Side-chain requirements for an antibody Fv against a cyanobacterial CopG domain protein

An aspartate near the end of a helix is the most distinctive residue of this site, because the starting antibody meets its backbone with the heavy chain and its carboxylate with the light chain. It belongs to a ribbon-helix-helix CopG domain-containing protein from Cyanophyceae, and the sequence shown may be only one domain. The structures and effects on binding described here are computed estimates, plausible but unmeasured.

Target sequence: MRHKQITVRLDAKLYGQLQRWQVQQGCSSLSEAIRRLLQQSLQPTEMTCPTVLQRLSTLEQQVAALERQLRPPQPTLETLTIPELERLNRPQLVALARDLGIYSYKLNNPALRQAIWAAKQAIYGQGQQ

Starting Fv: VH: EVQLVQSGAEVKKPGASVKVSCKASGYTFTLGNIYWVRQAPGQGLEWIGEIILLYDERNFNEKFKSRATLTVDTSTSTAYLELSSLRSEDTAVYYCARTRLDVYWGQGTLVTVSS VL: DIQMTQSPSSLSASVGDRVTITCKASQNVYEFLAWFQQKPGKAPKGLIRSANILHSGVPSRFSGSGSGTDFTLTISSLQPEDFATYYCQQTYEHPLTFGQGTKVEIK

Predicted starting complex, target first:
């Protein structure tokens, strides 16, 4: 017999993960799943590592996009009302102030709101367009 | 329309200073910023610093902080970048720009530093 | 300083191609990312602010996506006037650093 055999113990969590991977990959046995995993891990990294890193980057982008979809859209500056402005948190105020070229890290939120409102009125307000 | 019009090209010797102007029109100059970027021949863009006019606040790239001076004249809606102790590696096109939702750029000012 | 790394450094494409340019920040810049277009001998032109908001007058074939550290500029159908160098810039933290640029050339 030219094959070598080893025996390892897997905790229940890892065993379950292996079983799910086996099903996902269509392997007929756990031994086949283990052999495929070892072959993938021991082959040149170009076939395994770049794909994993690319997948992680894609997933991170998808998570960020979903997080953006789940929060309320930022109001557009043109339609912004005083009640809406007062509800904005600091990251939202900073984003608006940076877009307006008036951000300073020295300003607290009330001061940022005042500056954003003044700039909005200068762009869209009565008497200025 | 928004316009940023910069002063003309300059040729300087090492150790000299240069002062580039950027005249703004078409918007409320004091409710915004002016920032400065340079581009050496065949190279990318490098941020120098900004003035936030509403607060008279200046922020600099540390690389330039000891040599760069940012000033404004609100009566003429003009911003100035002065760069002192010039070296040959300061040869670049210098741009002013402003952020007010859209970003608008001046046409650029070539500063050549050569002996 | 926050390092901005663009990929690829250059690419060749034909009119009508879909072009994708990526920009990676060395640390989280949230959505504070801008994209610019520059043609030879011209000043840069603003394309996108806040990662995905088009500047006025920018054609809808341009789009931006991403947040945090990974950002993408996409041109859905490349036009002759789109051959240029494209730069990303983080606008989160001073100094406001640019990527090294991506040159899009005609194939």

Numbering is sequential along each chain, not by an antibody scheme. Binder residues are marked heavy or light, and all others belong to the target. The aspartate, Asp99, forms a backbone hydrogen bond with heavy Leu101, a salt bridge with light Arg49 and a hydrogen bond with light Ser50. Heavy CDR-H2 lies along the loop from Ile102 to Leu107, while light Glu31 pairs with Arg71. This design is the first lead.

Heavy G32D with heavy Y55F seems to diminish predicted affinity greatly. In the current lead, heavy Gly32 of CDR-H1 grazes Leu100, Gly101 and Ile102, while heavy Tyr55 of CDR-H2 hydrogen-bonds to the Ile102 backbone and packs against Ile102, Ser104 and Leu107. Phenylalanine lacks the hydroxyl, and aspartate brings charge to a largely nonpolar patch. Either could be costly, but the variant yields no reliable pose and is discarded.

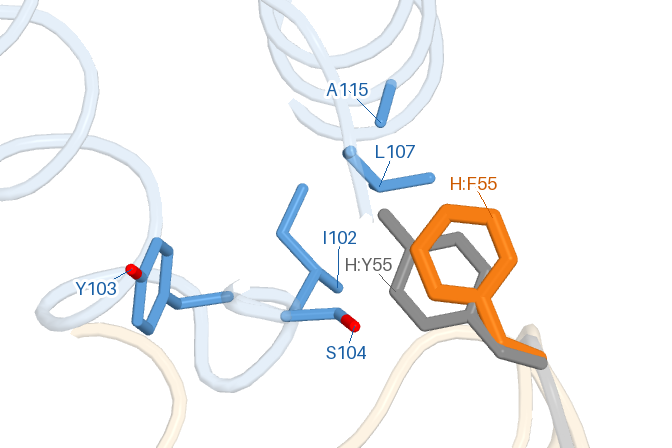
Heavy Y55F overlaid on the earlier pose near Ile102, Ser104 and Leu107, with the old side chain gray, the new one orange and target residues blue. These views use one predicted model apiece and draw its polar contacts as dashes; only those that persist from model to model count as bonds in the text.

Following heavy L101S and light E31D, the binder is predicted to bind much more weakly. Heavy Leu101 of CDR-H3 rests against Leu77, Asp99 and Leu100, a mostly hydrophobic surface that serine would cover poorly. In CDR-L1, aspartate keeps the charge of light Glu31 but may fall short of Arg71. No dependable structure emerges to separate these explanations, and the lead stands.

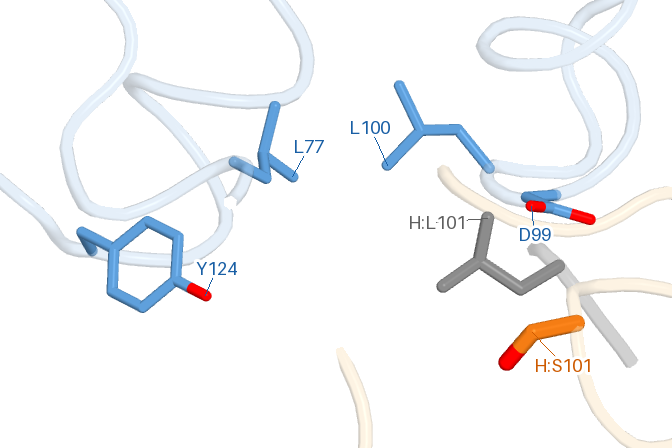
Heavy L101S beside Leu77, Asp99 and Leu100.

Consider heavy I52V with heavy V103T. Relative to the current lead, predicted affinity is raised. Heavy Ile52 packs on Ile102, whereas the smaller valine only brushes Gly101 and Tyr103; heavy position 103 has no consistent contact in either form. The pose shifts, moving heavy Tyr55 off Leu107 and onto Tyr103 and giving heavy Asn33 a hydrogen bond to the Arg98 backbone. The gain may come from this reseating, since the mutated residues' own contacts do not explain it. Both mutations are carried forward.

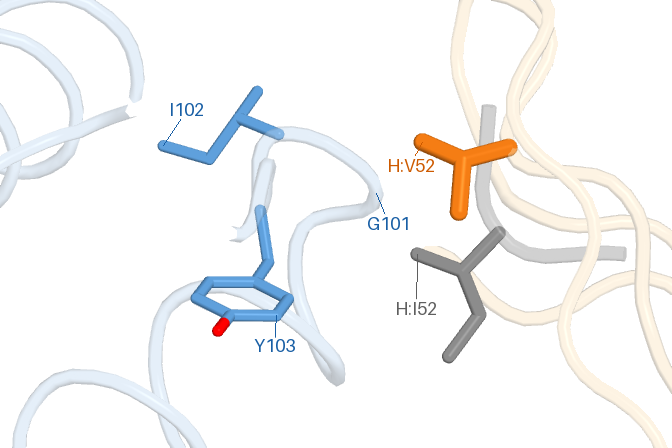
Heavy I52V beside Gly101, Ile102 and Tyr103.

Light F32V is expected to strengthen the complex. Light Phe32 of CDR-L1 by now lies across Gln92, Ala95 and Leu96, and valine keeps only Ala95. The pose moves again: light Tyr30 reaches Pro91, heavy Tyr55 returns to Leu107, and heavy Asn33 trades its Arg98 bond for a backbone bond with Gly101. This lone mutation suggests that removing the ring lets the Fv settle more favorably, and the variant becomes the current lead.

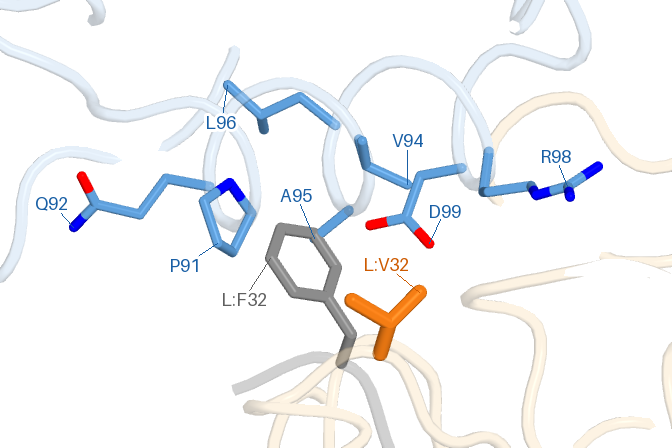
Light F32V beside Gln92, Ala95 and Leu96.

Light Y30W with light S50D appears to reduce modelled affinity sharply. Tryptophan packs on Pro91 just as light Tyr30 does. In CDR-L2, however, the hydrogen bond from light Ser50 to Asp99 gives way to a carboxylate close to that same acid. Repulsion is the likelier cause, although a cost from the larger ring cannot be excluded. Neither mutation is kept.

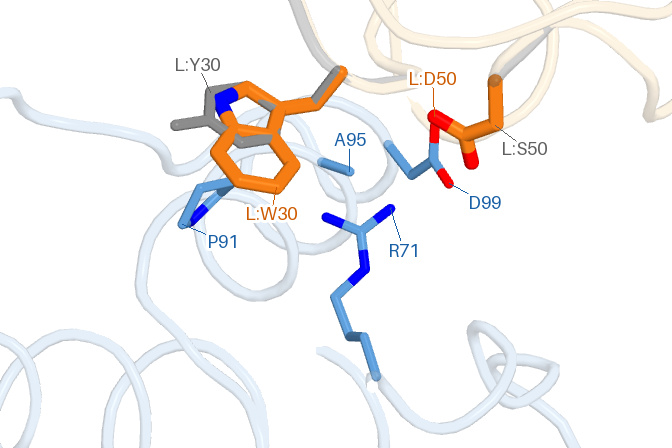
Light S50D and Y30W near Asp99 and Pro91, with the old binder overlaid on the new pose.

After heavy L54V and light V32D, the binder is predicted to bind more strongly. Heavy position 54 in CDR-H2 packs on Ile102 as either leucine or valine, while light position 32 exchanges its Ala95 contact for a salt bridge with Arg71. As the pose shifts, heavy Arg100 gains Leu100 and heavy Leu101 gains Leu77, though heavy Glu50 loses a salt bridge to Arg98. The new charge pairing plausibly helps, but it is not tested alone. Both mutations enter the lead.

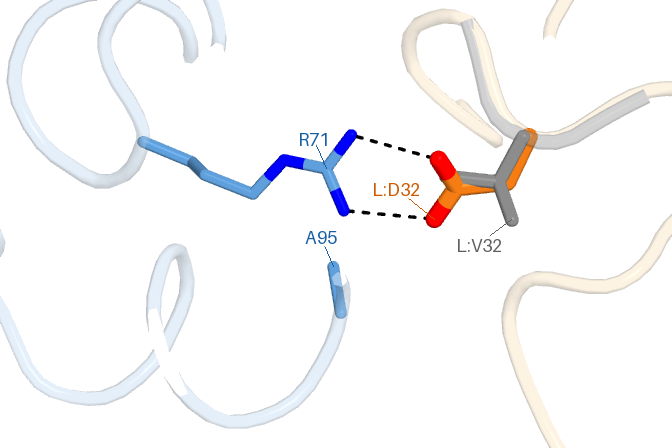
Light V32D near Arg71 and Ala95, with the old binder overlaid on the new pose.

Consider light N28Y with light D32N, which lower computed affinity far below that of the current lead. In CDR-L1, light Asn28 hydrogen-bonds to Glu67, whereas tyrosine bonds to Arg68 instead. Neutral light Asn32 gives up the Arg71 salt bridge and turns to the Ala95 backbone, and the heavy-chain packing just gained on Leu77 and Leu100 disappears. This fits a role for the acid in holding the pose, though the tyrosine may share the blame. The lead is unchanged.

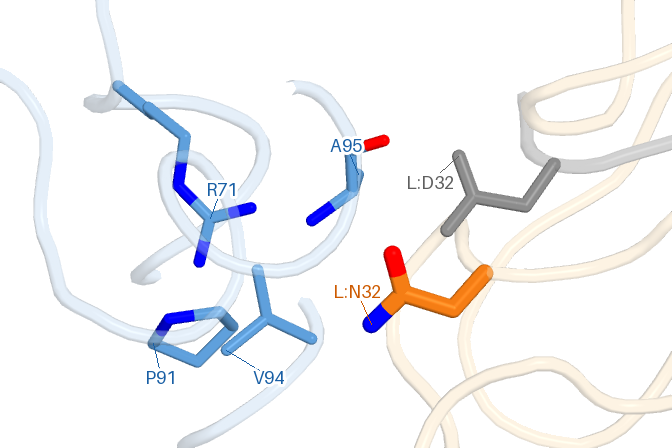
Light D32N beside Arg71 and Ala95.

Heavy R100Y with light D32F is expected to weaken the complex severely. Heavy Arg100 of CDR-H3 hydrogen-bonds to the Leu100 backbone and packs on Leu100 and Ile123, a dual role that a rigid ring may not reproduce. Phenylalanine at light position 32 removes the charge facing Arg71 and restores the earlier bulk. The variant has no trustworthy pose and is set aside.

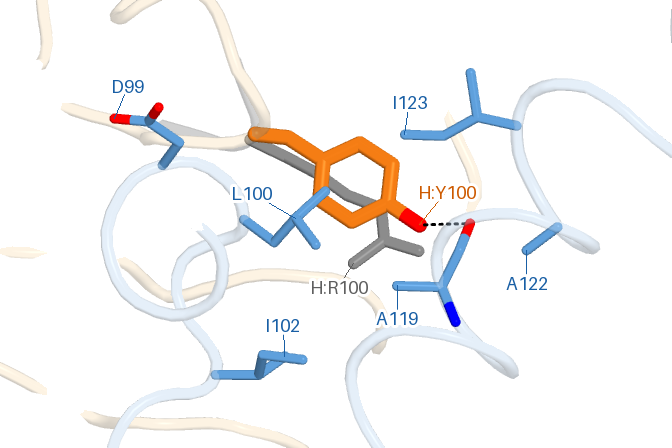
Heavy R100Y beside Leu100 and Ile123.

Heavy N33S with heavy Y55G seems to leave predicted affinity about intact. Glycine forfeits the tyrosine's hydrogen bond and its packing from Ile102 to Leu107, merely approaching Lys106. Meanwhile heavy Ser33 of CDR-H1 packs on Gly101, which asparagine only grazes, heavy Val52 meets Ile102, and heavy Val2 and Arg100 reach Gln129. These contacts may compensate, so the ring appears dispensable in this setting. The current lead is retained.

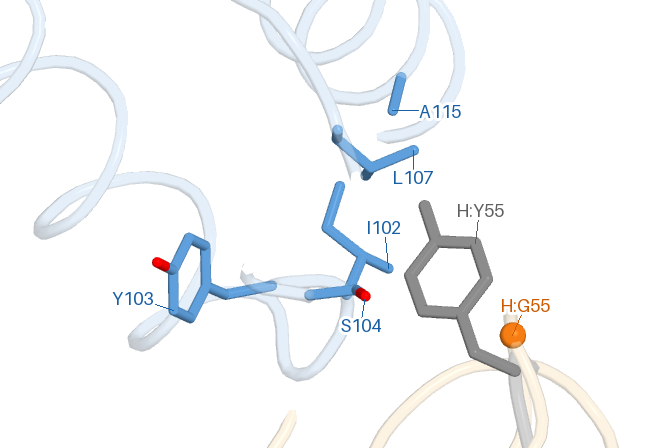
Heavy Y55G beside Ile102, Tyr103, Ser104 and Leu107.

Following heavy Y55I and light N28R, predicted binding is much weaker, and no credible pose remains. Isoleucine cannot make the tyrosine's bond to Ile102, but neither can glycine, so that loss is an insufficient explanation. Its branched shape may fit the loop badly, or light Arg28, replacing the asparagine bonded to Glu67, may be repelled by Arg68 and Arg71. The variant is dropped.

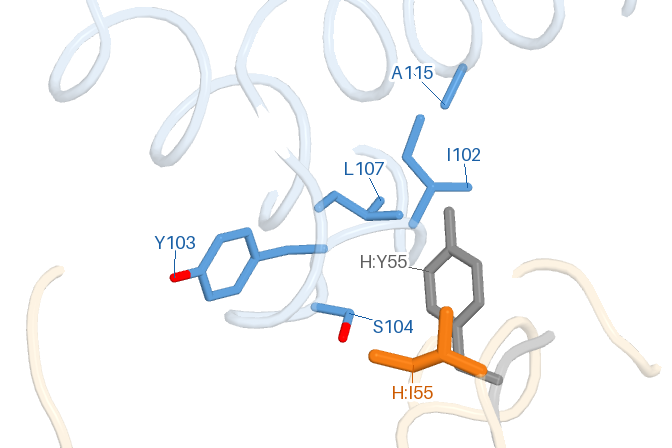
Heavy Y55I overlaid on the earlier pose near Ile102, Ser104 and Leu107.

Consider heavy G32R with heavy R100N. Against the current lead, predicted affinity is lowered. Heavy Arg32 reaches Ile123, beyond the range of glycine. The shorter heavy Asn100 packs on Leu100 and Gly101 but loses both Ile123 and the bond to the Leu100 backbone, and heavy Leu101 slips off Leu100. An arginine supplied from CDR-H1 apparently does not substitute for the one in CDR-H3, and neither mutation is kept.

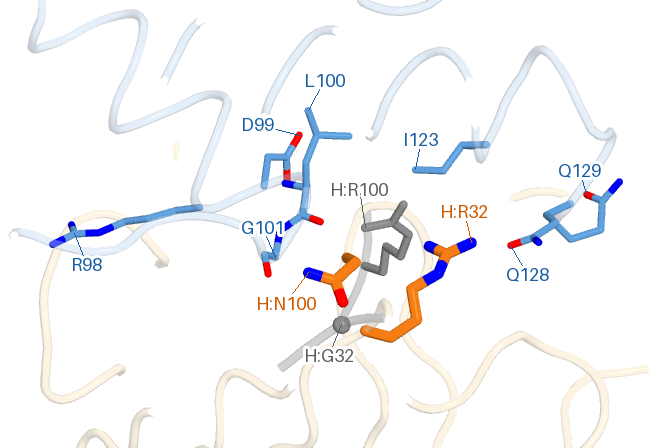
Heavy R100N and G32R near Leu100, Gly101 and Ile123.

Heavy E57W is expected to destabilize the complex greatly. Heavy Glu57 of CDR-H2 packs against Ser104 and hydrogen-bonds to it. Tryptophan removes the carboxylate and adds considerable bulk, and the variant cannot be placed with confidence. The loss belongs to this mutation alone, though whether it reflects the missing bond or crowding is unresolved. Glutamate stays.

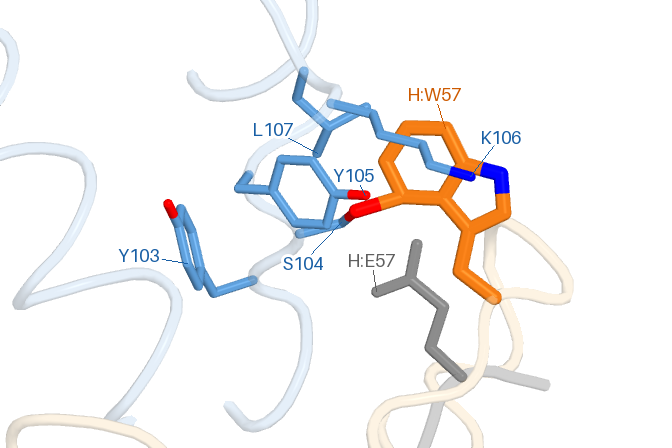
Heavy E57W beside the loop from Tyr103 to Leu107.

Light Y30E with light R49P seems to cut predicted affinity steeply. In the current lead, light Tyr30 packs on Glu67 and Arg71 and hydrogen-bonds to the Glu67 backbone; glutamate would remove the ring and bring like charges together. Light Arg49 now only skims Tyr124, but proline could distort the framework there. No reliable pose results, and the lead stands.

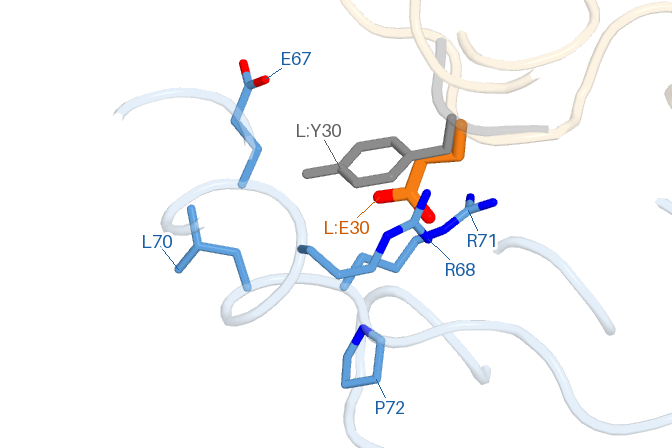
Light Y30E overlaid on the earlier pose near Glu67, Arg68 and Arg71.

With heavy R98S and light Y30F, the binder is predicted to bind far more weakly. Light Phe30 keeps the packing on Glu67 and Arg71 but loses the backbone hydrogen bond. Heavy position 98 makes no lasting target contact as either residue, yet heavy Arg100 loses its hold on Leu100, so heavy Arg98 may support the shape of CDR-H3. Either effect could account for the decline, and the variant is rejected.

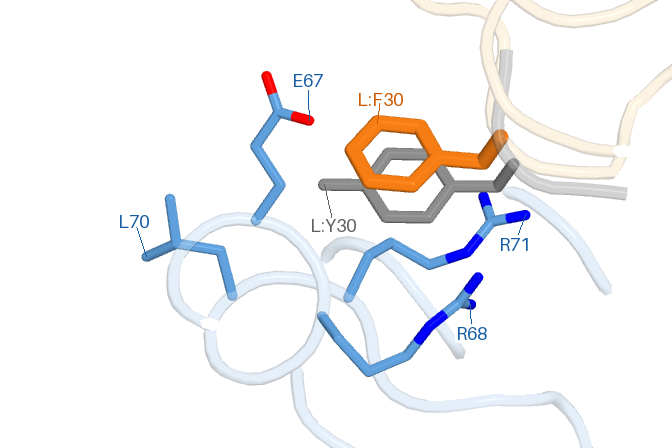
Light Y30F beside Glu67 and Arg71.

Consider heavy L101Y with light E31D, which leave computed affinity far below that of the current lead. Heavy Leu101 nestles among Leu77, Asp99, Leu100 and Ile123, where tyrosine may be too large. Light Glu31 now bridges Arg68 and Arg71, which aspartate may not reach. No convincing pose forms, and since light E31D accompanies both substitutions of the leucine, their costs cannot be separated. The lead is kept.

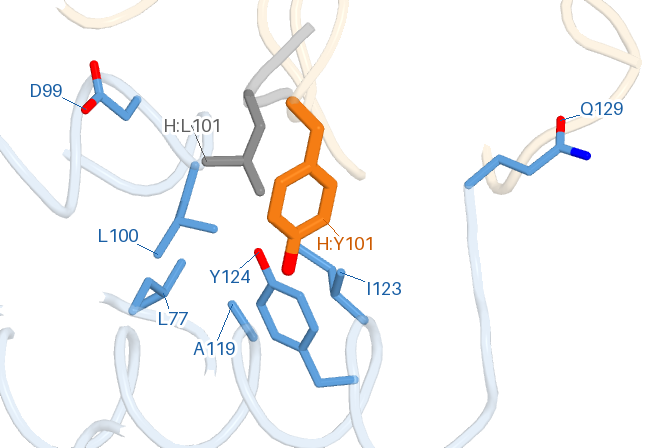
Heavy L101Y overlaid on the earlier pose near Leu77, Leu100 and Ile123.

The best design overall carries heavy I52V, L54V and V103T and light F32D, the last reached through valine. Its interface is confidently modelled, and its predicted binding is far better than that of the starting Fv.

Final Fv: VH: EVQLVQSGAEVKKPGASVKVSCKASGYTFTLGNIYWVRQAPGQGLEWIGEIVLVYDERNFNEKFKSRATLTVDTSTSTAYLELSSLRSEDTAVYYCARTRLDTYWGQGTLVTVSS VL: DIQMTQSPSSLSASVGDRVTITCKASQNVYEDLAWFQQKPGKAPKGLIRSANILHSGVPSRFSGSGSGTDFTLTISSLQPEDFATYYCQQTYEHPLTFGQGTKVEIK

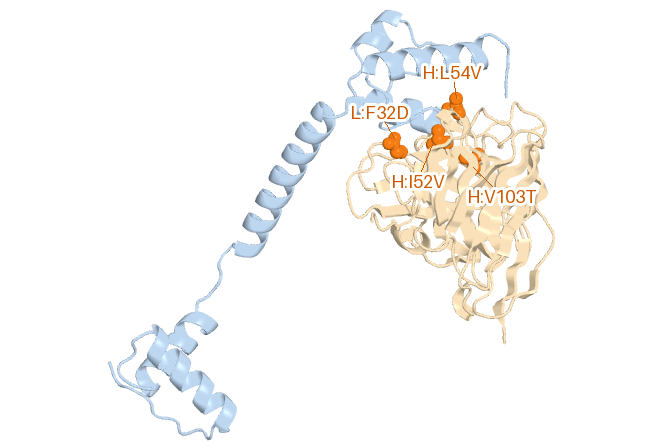
The final complex, with the target pale blue, the binder pale orange and side chains that differ from the start as orange spheres.

The predictions favor a binder that combines hydrophobic packing in the heavy chain with acidic residues in the light. Heavy position 101 suits a leucine that fits against Leu77, Leu100 and Ile123 while its backbone bonds to Asp99, and heavy position 100 suits an arginine that reaches the Leu100 backbone. Along the Ile102 loop, the favored design has valines at heavy 52 and 54, glutamate at heavy 57 for Ser104, and tyrosine at heavy 55, although glycine is tolerated there alongside heavy Ser33. Light Glu31 and Asp32 complement the positive charge around Arg71, while light Asn28 and Tyr30 supply hydrogen bonds to Glu67.

The predictions most clearly disfavor tryptophan at heavy 57 and phenylalanine at light 32, each compared through a single mutation. With the uncertainty of paired mutations, they also argue against an acid facing Asp99 from light 50, shortening light Glu31, neutralizing light Asp32, replacing light Tyr30, and disturbing heavy Arg100 or Leu101.